# Substitutions in a minibinder against an SRPBCC family protein

The target is an SRPBCC family protein from a Gammaproteobacteria bacterium.

Target sequence: MQSIRLEQELACPASAVWEIVSDVCRSDWVPMVDAIALDGDVRSFEMAGVGSIQERILEVDHDALRLRYSAISTPANIEHHLATICIVPDGDSCVLQWTTEIAPDQYADTVRGGMQLSIAELRKVLEP

Starting binder sequence: SLPEAGRRLQPLFDIDDMLYVMQAMITGDEEALEEIEESLTDPDQAEAREIIRRYREELRAARQ

This is the structural model for those sequences.
Amino acid sequence: MQSIRLEQELACPASAVWEIVSDVCRSDWVPMVDAIALDGDVRSFEMAGVGSIQERILEVDHDALRLRYSAISTPANIEHHLATICIVPDGDSCVLQWTTEIAPDQYADTVRGGMQLSIAELRKVLEP
Amino acid sequence: SLPEAGRRLQPLFDIDDMLYVMQAMITGDEEALEEIEESLTDPDQAEAREIIRRYREELRAARQ
Repeated sequence: MQSIRLEQELACPASAVWEIVSDVCRSDWVPMVDAIALDGDVRSFEMAGVGSIQERILEVDHDALRLRYSAISTPANIEHHLATICIVPDGDSCVLQWTTEIAPDQYADTVRGGMQLSIAELRKVLEP
Repeated sequence: SLPEAGRRLQPLFDIDDMLYVMQAMITGDEEALEEIEESLTDPDQAEAREIIRRYREELRAARQ
């Protein structure tokens, strides 16, 4: 198992970032995904190059600005996946903190790459 | 593009091989992509090899 941690400083208020992150069906910042469907606490989507994915939304805390979710169905033999996104306010700016626990280790580099692409797309959405 | 290439390659590999290919594509690892392309020597792998070759060309063009 590996724990991946990324941090990104963003030159916009935490509320602007949280509005996007907390909208769990928003796919315009999720690489290789065109649409996300939600049924209860499970979101489902097709990811180009991977296949069908389902994730359970474990926590959307609007006071802590924290989203937690876990993959529950993927084409790969994932043994463990737990992701946490926190938005930390810093005046008129903020820091996005993204941690993903992943097992087995062979999937870690691909997951890290996907997270980095998502951050790049998020920055584009925030600064059109 | 990465999503188009990913979508086209997906049915041509098993999931673990596909994720290795996707890792190389996501990170822009030209050496890994070259090695993958060169390993696809079977005639029924020609489509996969061509998709990877074209993606490598796109990467080189973007880096100029």

Every structure and outcome here is a computed prediction, and none has been tested experimentally.

## Candidate 1: Q10R

In the presence of Q10R, predicted binding to the target is enhanced. In the binder's first helix, Gln10 lies against target loop residues Gly49 and Val50 and hydrogen bonds to both backbones. Arg10 still touches both but bonds only to Val50, so the contacts do not readily explain the gain. This candidate becomes the running best.

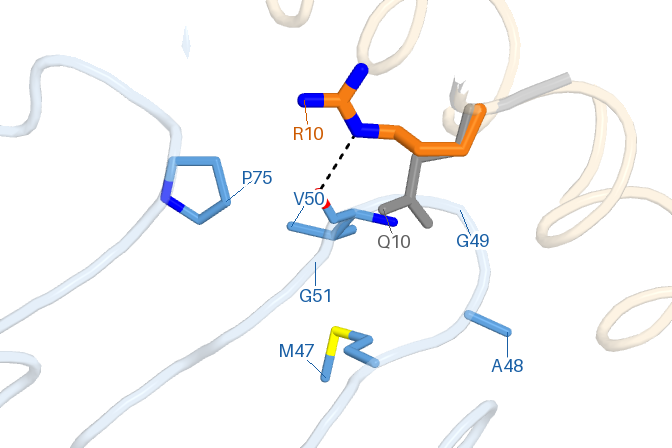
Q10R beside target Gly49 and Val50, with the old side chain in gray, the new one in orange and target residues in blue. These views use one predicted model apiece and draw its polar contacts as dashes; a bond that most other predictions lack is treated as absent in the text.

## Candidate 2: L2F

Once L2F is introduced, the modelled interaction persists essentially unaltered. Binder Leu2 touches target Met32, and the larger phenylalanine also reaches Gly49. Meanwhile binder Pro3 loses contact with Met32, and binder Met22 shifts from target Gly49 to Val50, suggesting that packing is merely redistributed. Leu2 stays.

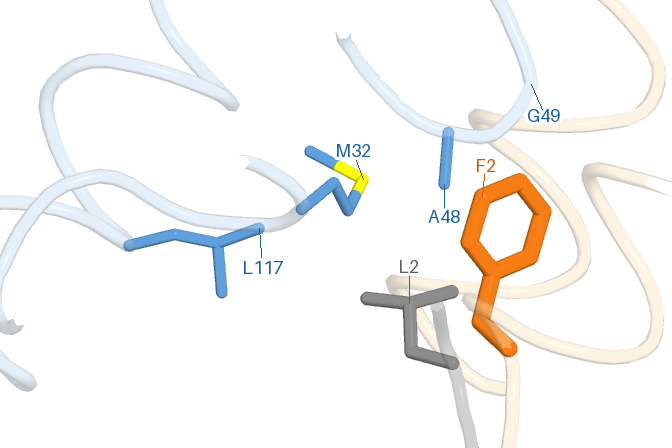
L2F with target Met32, Ala48 and Gly49.

## Candidate 3: G6L+M22A

Predicted binding by the G6L+M22A variant resembles that of the running best. Binder Gly6 only grazes the target, whereas Leu6 rests on target Met32 and Ala48. Shortening binder Met22 to alanine removes its contacts with target Met32 and Gly49. A gain and a loss of packing may be cancelling out, and neither substitution is kept.

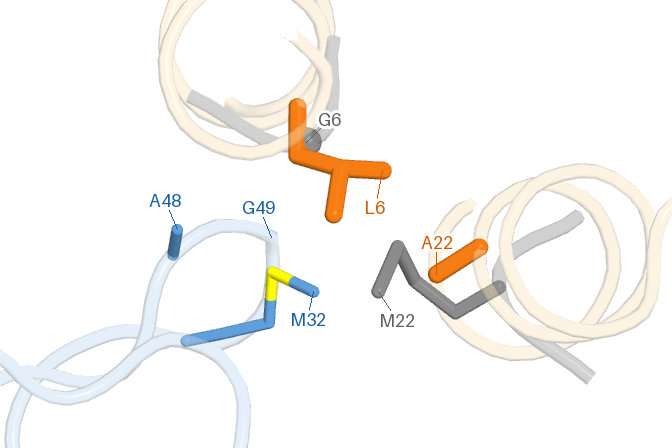
G6L+M22A with target Met32, Ala48 and Gly49.

## Candidate 4: R7M+L19I

Against the running best, R7M+L19I loses heavily on predicted affinity and is discarded. No reliable bound structure emerges, leaving only the old contacts as a guide. Methionine cannot reproduce the salt bridge from binder Arg7 to target Asp34. Isoleucine, which branches closer to the backbone, may also fit poorly where binder Leu19 meets target Tyr107.

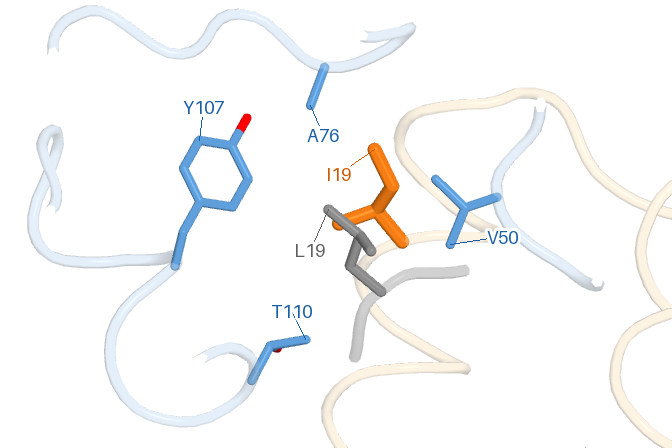
L19I with target Val50, Ala76, Tyr107 and Thr110.

## Candidate 5: R10E+I15V+I26T

According to the prediction, R10E+I15V+I26T binds worse than the running best. Binder Glu10 and Val15 both lose contact with target Val50. Binder Thr26 still reaches target Leu117 but gives up the contacts Ile26 makes with Met32 and Gly113. All the new side chains are smaller, so thinner packing is a plausible cause. The set is dropped.

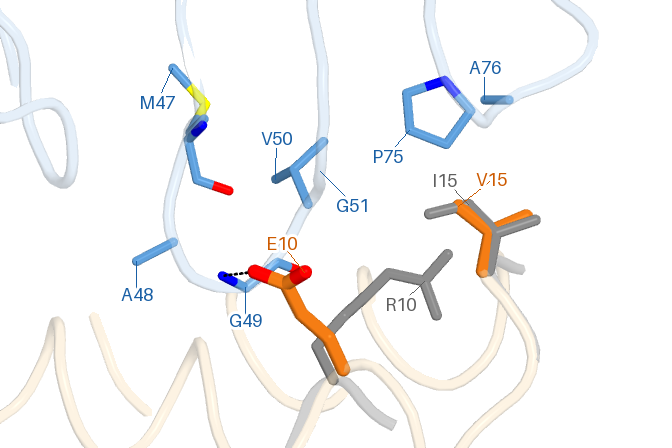
R10E and I15V with target Gly49, Val50, Pro75 and Ala76.

## Candidate 6: I15L+L19F

With I15L+L19F, the binder's predicted hold loosens sharply, and its placement becomes uncertain. In the running best, which stands, the second helix sets Ile15 against target Val50, Pro75 and Ala76, and Leu19 against target Tyr107. Both replacements are hydrophobic, which suggests that shape matters at one or both positions.

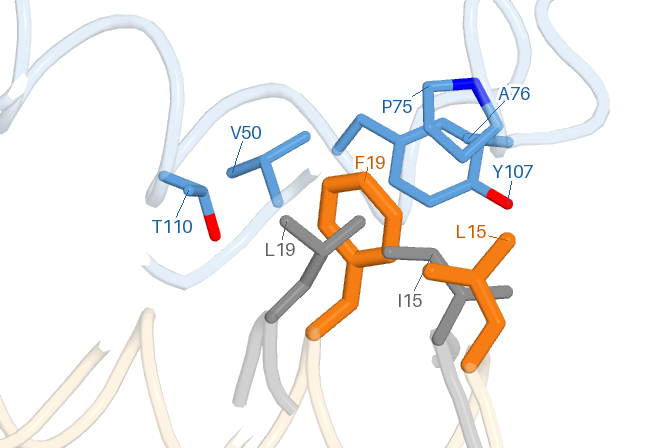
I15L+L19F with target Val50, Pro75, Ala76 and Tyr107.

## Candidate 7: R10N+I26E

In the presence of R10N+I26E, computed binding is greatly diminished, and there is no dependable complex to inspect. Glutamate would bring a charge to the nonpolar patch of target Met32, Gly113 and Leu117 that binder Ile26 covers. Binder Asn10 may also be too short to reach target Val50. Neither is carried forward.

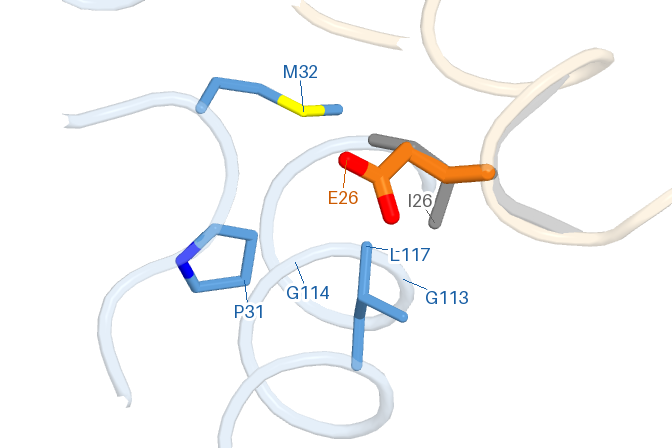
I26E laid onto the earlier design's pose, near target Met32, Gly113 and Leu117.

## Candidate 8: I15D+D16E

Once I15D+D16E is introduced, the predicted interaction weakens severely, and the pair is rejected. The binder has no clear position on the target. Burying binder Asp15 against target Val50, Pro75 and Ala76 would probably be costly, since a carboxylate must shed water to sit there. Lengthening binder Asp16 could also disturb its hydrogen bond to target Tyr107.

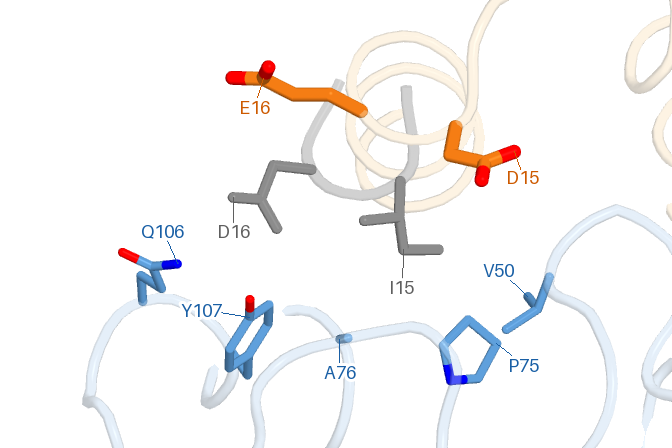
I15D+D16E with target Pro75, Ala76, Gln106 and Tyr107.

## Candidate 9: L2I+I15H+I26Y

Expected binding by L2I+I15H+I26Y trails far behind that of the running best, which is retained. The new contacts cannot be trusted. Binder His15 brings a polar ring to a nonpolar site, and Tyr26 may be too bulky beside target Gly113. An effect from binder position 2, next to target Met32, cannot be excluded.

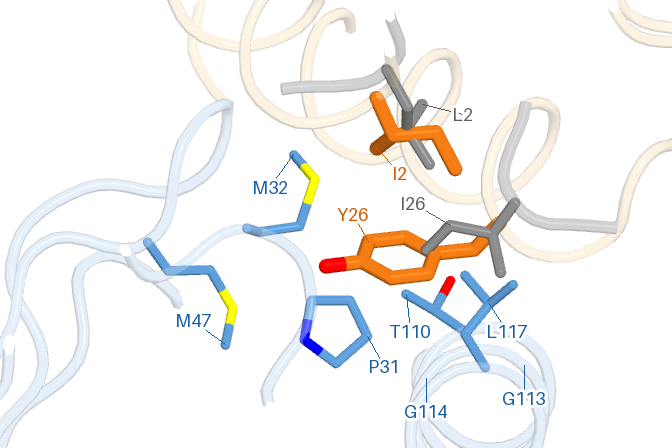
I26Y and L2I with target Met32, Gly113 and Leu117.

## Candidate 10: R10T

Against the running best, R10T loses on computed affinity. Binder Thr10 touches target Gly49 and hydrogen bonds to its backbone, but lacks arginine's contacts with Val50. Binder Gln23 also parts from target Thr110. In this design those losses may outweigh a new backbone hydrogen bond between binder Gly6 and target Gly49. Arg10 stays.

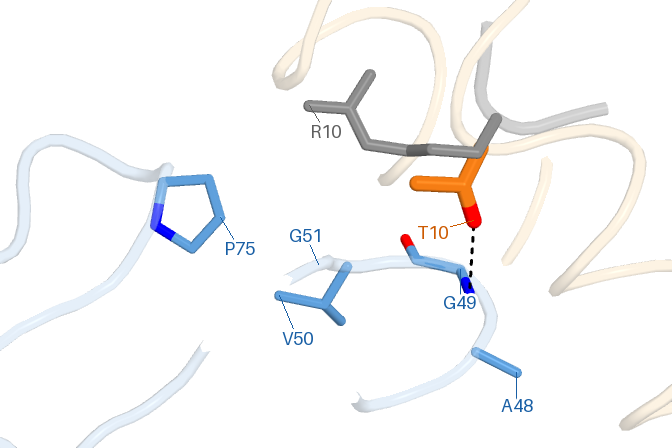
R10T with target Ala48, Gly49 and Val50.

## Candidate 11: G6S+R7Y+R10F

According to the prediction, G6S+R7Y+R10F binds far worse than the running best, so it is set aside. Although the bound arrangement is unresolved, binder Tyr7 cannot form a salt bridge with target Asp34, and the Phe10 side chain cannot hydrogen bond to target Val50. The part played by binder Ser6 is unknown.

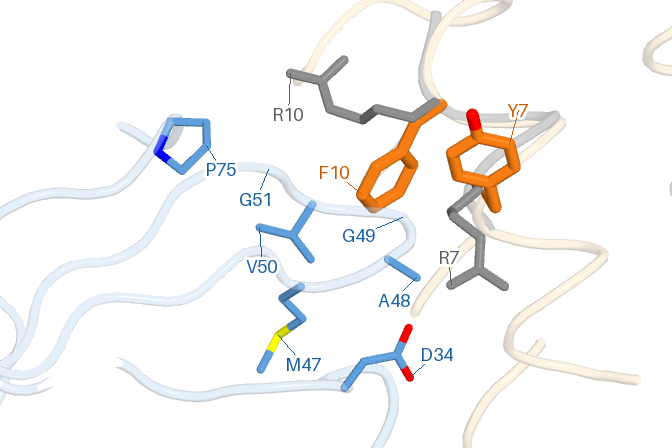
R10F and R7Y laid onto the earlier design's pose, near target Asp34, Gly49 and Val50.

## Candidate 12: L2V+R7K+L19F

With L2V+R7K+L19F, the modelled hold on the target loosens greatly. Binder Val2 only brushes target Met32, while Lys7 preserves the salt bridge to target Asp34. Binder Phe19 touches target Val50, Ala76, Tyr107 and Thr110, but the backbone hydrogen bond to Thr110 disappears. Both candidates containing L19F fare badly, hinting that the ring fits poorly despite its wider reach, though neither isolates it. Nothing is kept.

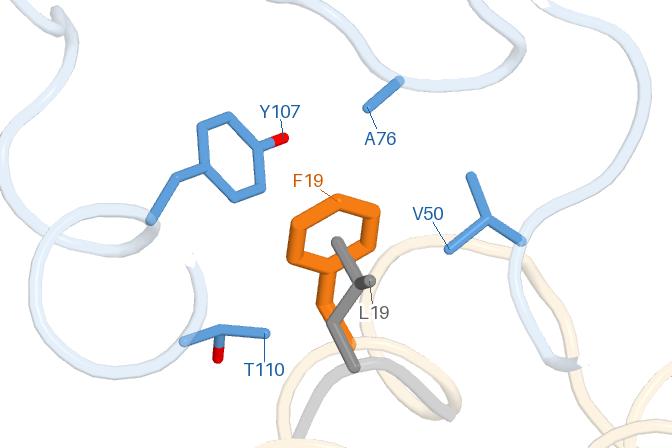
L19F with target Val50, Ala76, Tyr107 and Thr110.

## Candidate 13: G6L+I26M

In the presence of G6L+I26M, binding appears enhanced in the prediction. Binder Leu6 again settles on target Met32 and Ala48, while Leu2 draws back from Met32. Binder Met26 keeps isoleucine's contacts with target Met32, Gly113 and Leu117 and adds Thr110 and Gly114.

A flexible, unbranched side chain plausibly suits this stretch of target helix, where glycines leave room for close approach. Leu6 also now arrives with binder Met22 intact, so either substitution could supply the gain. The pair enters the running best.

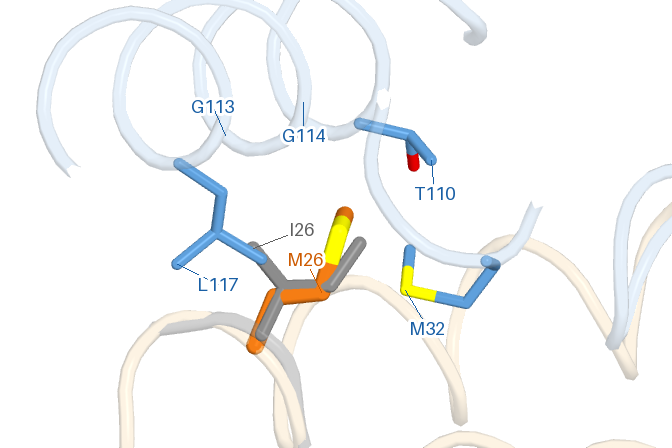
I26M with target Met32, Thr110, Gly113, Gly114 and Leu117.

## Candidate 14: P3K

Once P3K is introduced, the computed interaction stays much the same. Binder Lys3 keeps proline's contact with target Met32 and adds a salt bridge to Asp34. That aspartate already pairs with binder Arg7, so another positive partner may offer little. Pro3 remains.

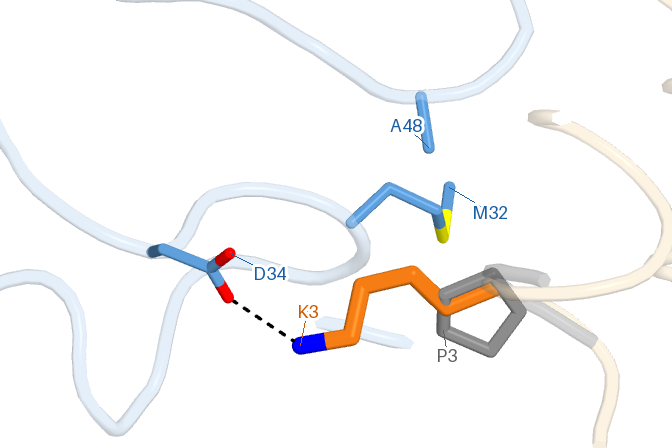
P3K with target Met32, Asp34 and Ala48.

## Candidate 15: E38R

Predicted binding by E38R is close to that of the running best. Position 38 lies in the binder's third helix, and neither glutamate nor arginine makes lasting contact with the target, which probably explains why reversing the charge matters so little. Glu38 is retained.

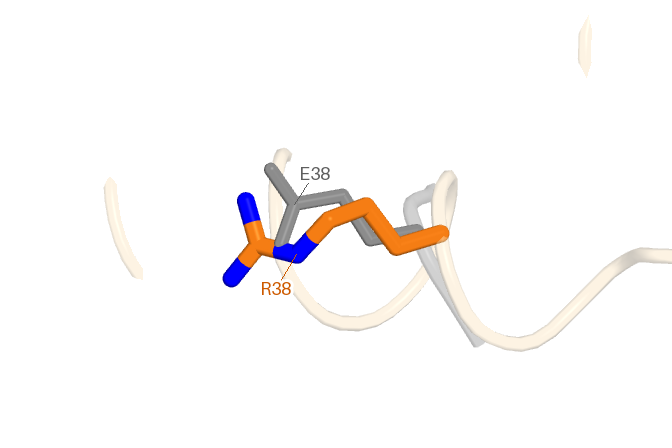
E38R, with no target residue near enough to be drawn.

## Candidate 16: L2M+R10Q+Q23H

Against the running best, L2M+R10Q+Q23H wins on predicted affinity and is carried forward. Binder Met2, like the leucine it replaces, only skims target Met32 and Leu117. Binder His23 lies against target Asp109 and Thr110, as glutamine does. The restored binder Gln10 hydrogen bonds to the backbone of target Gly49 and gives up Val50.

These contacts do not account for the gain, and no single substitution can be credited. They do show that Arg10 and its contact with target Val50 are dispensable in this setting.

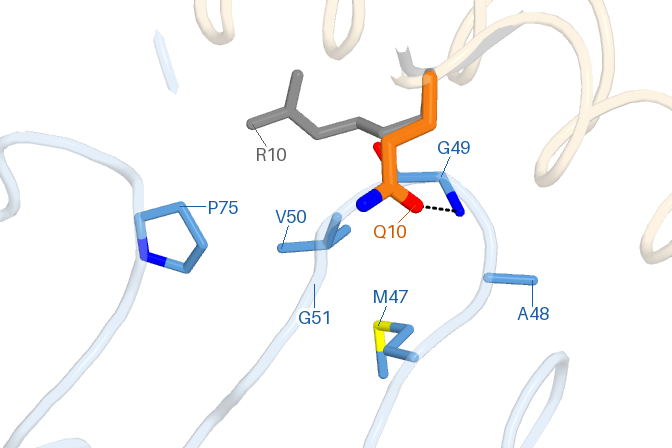
R10Q with target Ala48, Gly49 and Val50.

## Candidate 17: D16Y

According to the prediction, D16Y binds far worse than the running best. Binder Asp16 hydrogen bonds to target Gln106 and Tyr107, whereas tyrosine merely leans on them. Binder Ile15 also loses target Pro75, and binder Met26 loses target Gly114. The ring seems both to sacrifice polar bonds and to unsettle the second helix, and Asp16 stays.

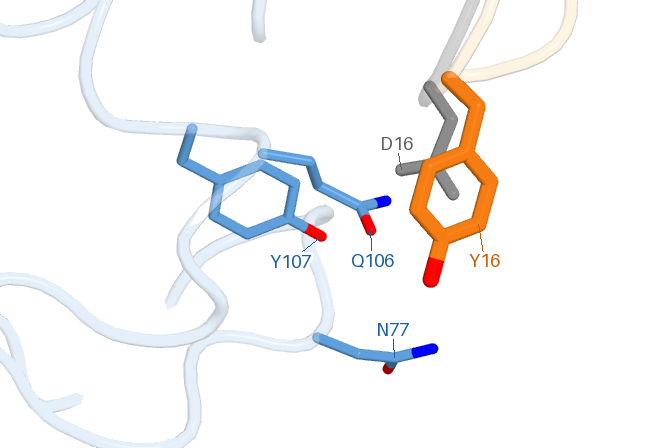
D16Y with target Asn77, Gln106 and Tyr107.

## Candidate 18: Q10H+L19Y+M26T

With Q10H+L19Y+M26T, the binder's expected hold loosens drastically, and no credible binding mode is found. Binder Tyr19 may crowd target Tyr107 and Thr110, Thr26 is probably too short to match methionine's packing, and His10 may disturb the bond to target Gly49. The running best is unchanged.

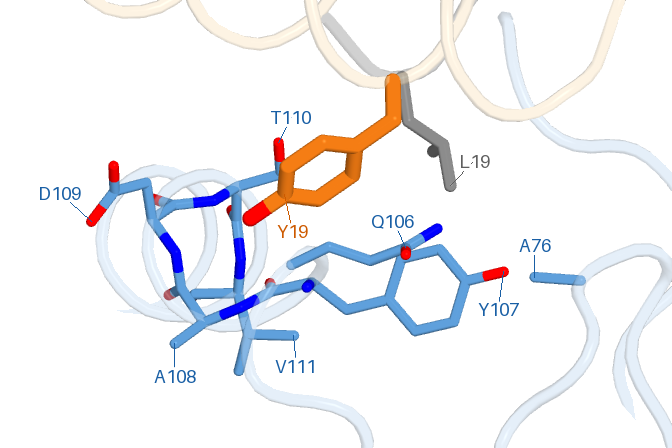
L19Y laid onto the earlier design's pose, near target Ala76, Tyr107 and Thr110.

## The final design: L2M+G6L+Q23H+I26M

Candidate 16 is the best overall and is predicted to bind far better than the starting design, with a confidently modelled interface. Binder position 10 has returned to its original glutamine.

Final binder sequence: SMPEALRRLQPLFDIDDMLYVMHAMMTGDEEALEEIEESLTDPDQAEAREIIRRYREELRAARQ

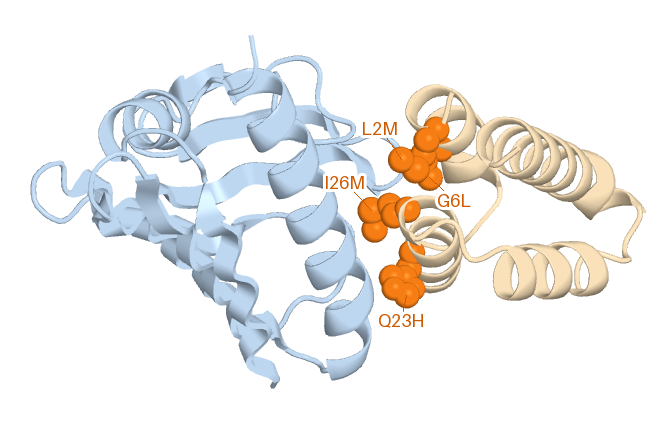
The final complex, with the target in pale blue, the binder in pale orange and side chains that differ from the start as orange spheres.

## What this target wants from a binder

The predictions favor aliphatic packing from two binder helices, supported by well-placed polar groups. On the first helix, they favor Leu6 against target Met32 and Ala48, and a positive side chain at position 7 facing target Asp34. Binder position 10 hydrogen bonds to the backbone of the target's Gly49–Val50 loop, with arginine or glutamine serving according to context.

On the second helix, the favored design places Ile15 against target Val50, Pro75 and Ala76, with Asp16 bonding to target Gln106 and Tyr107 and Leu19 resting on that tyrosine. Binder Met18 and Met22 cover target Gly49, His23 meets target Asp109 and Thr110, and the long, nonpolar Met26 spans the target surface around Gly113 and Gly114.

Single substitutions argue against tyrosine at binder position 16 and threonine at 10. Less directly, the combined ones advise against aromatic rings at 19, polar or charged residues at 15 and 26, and removing the positive charge at 7. Phenylalanine at 2, lysine at 3 and arginine at 38 bring no clear predicted benefit.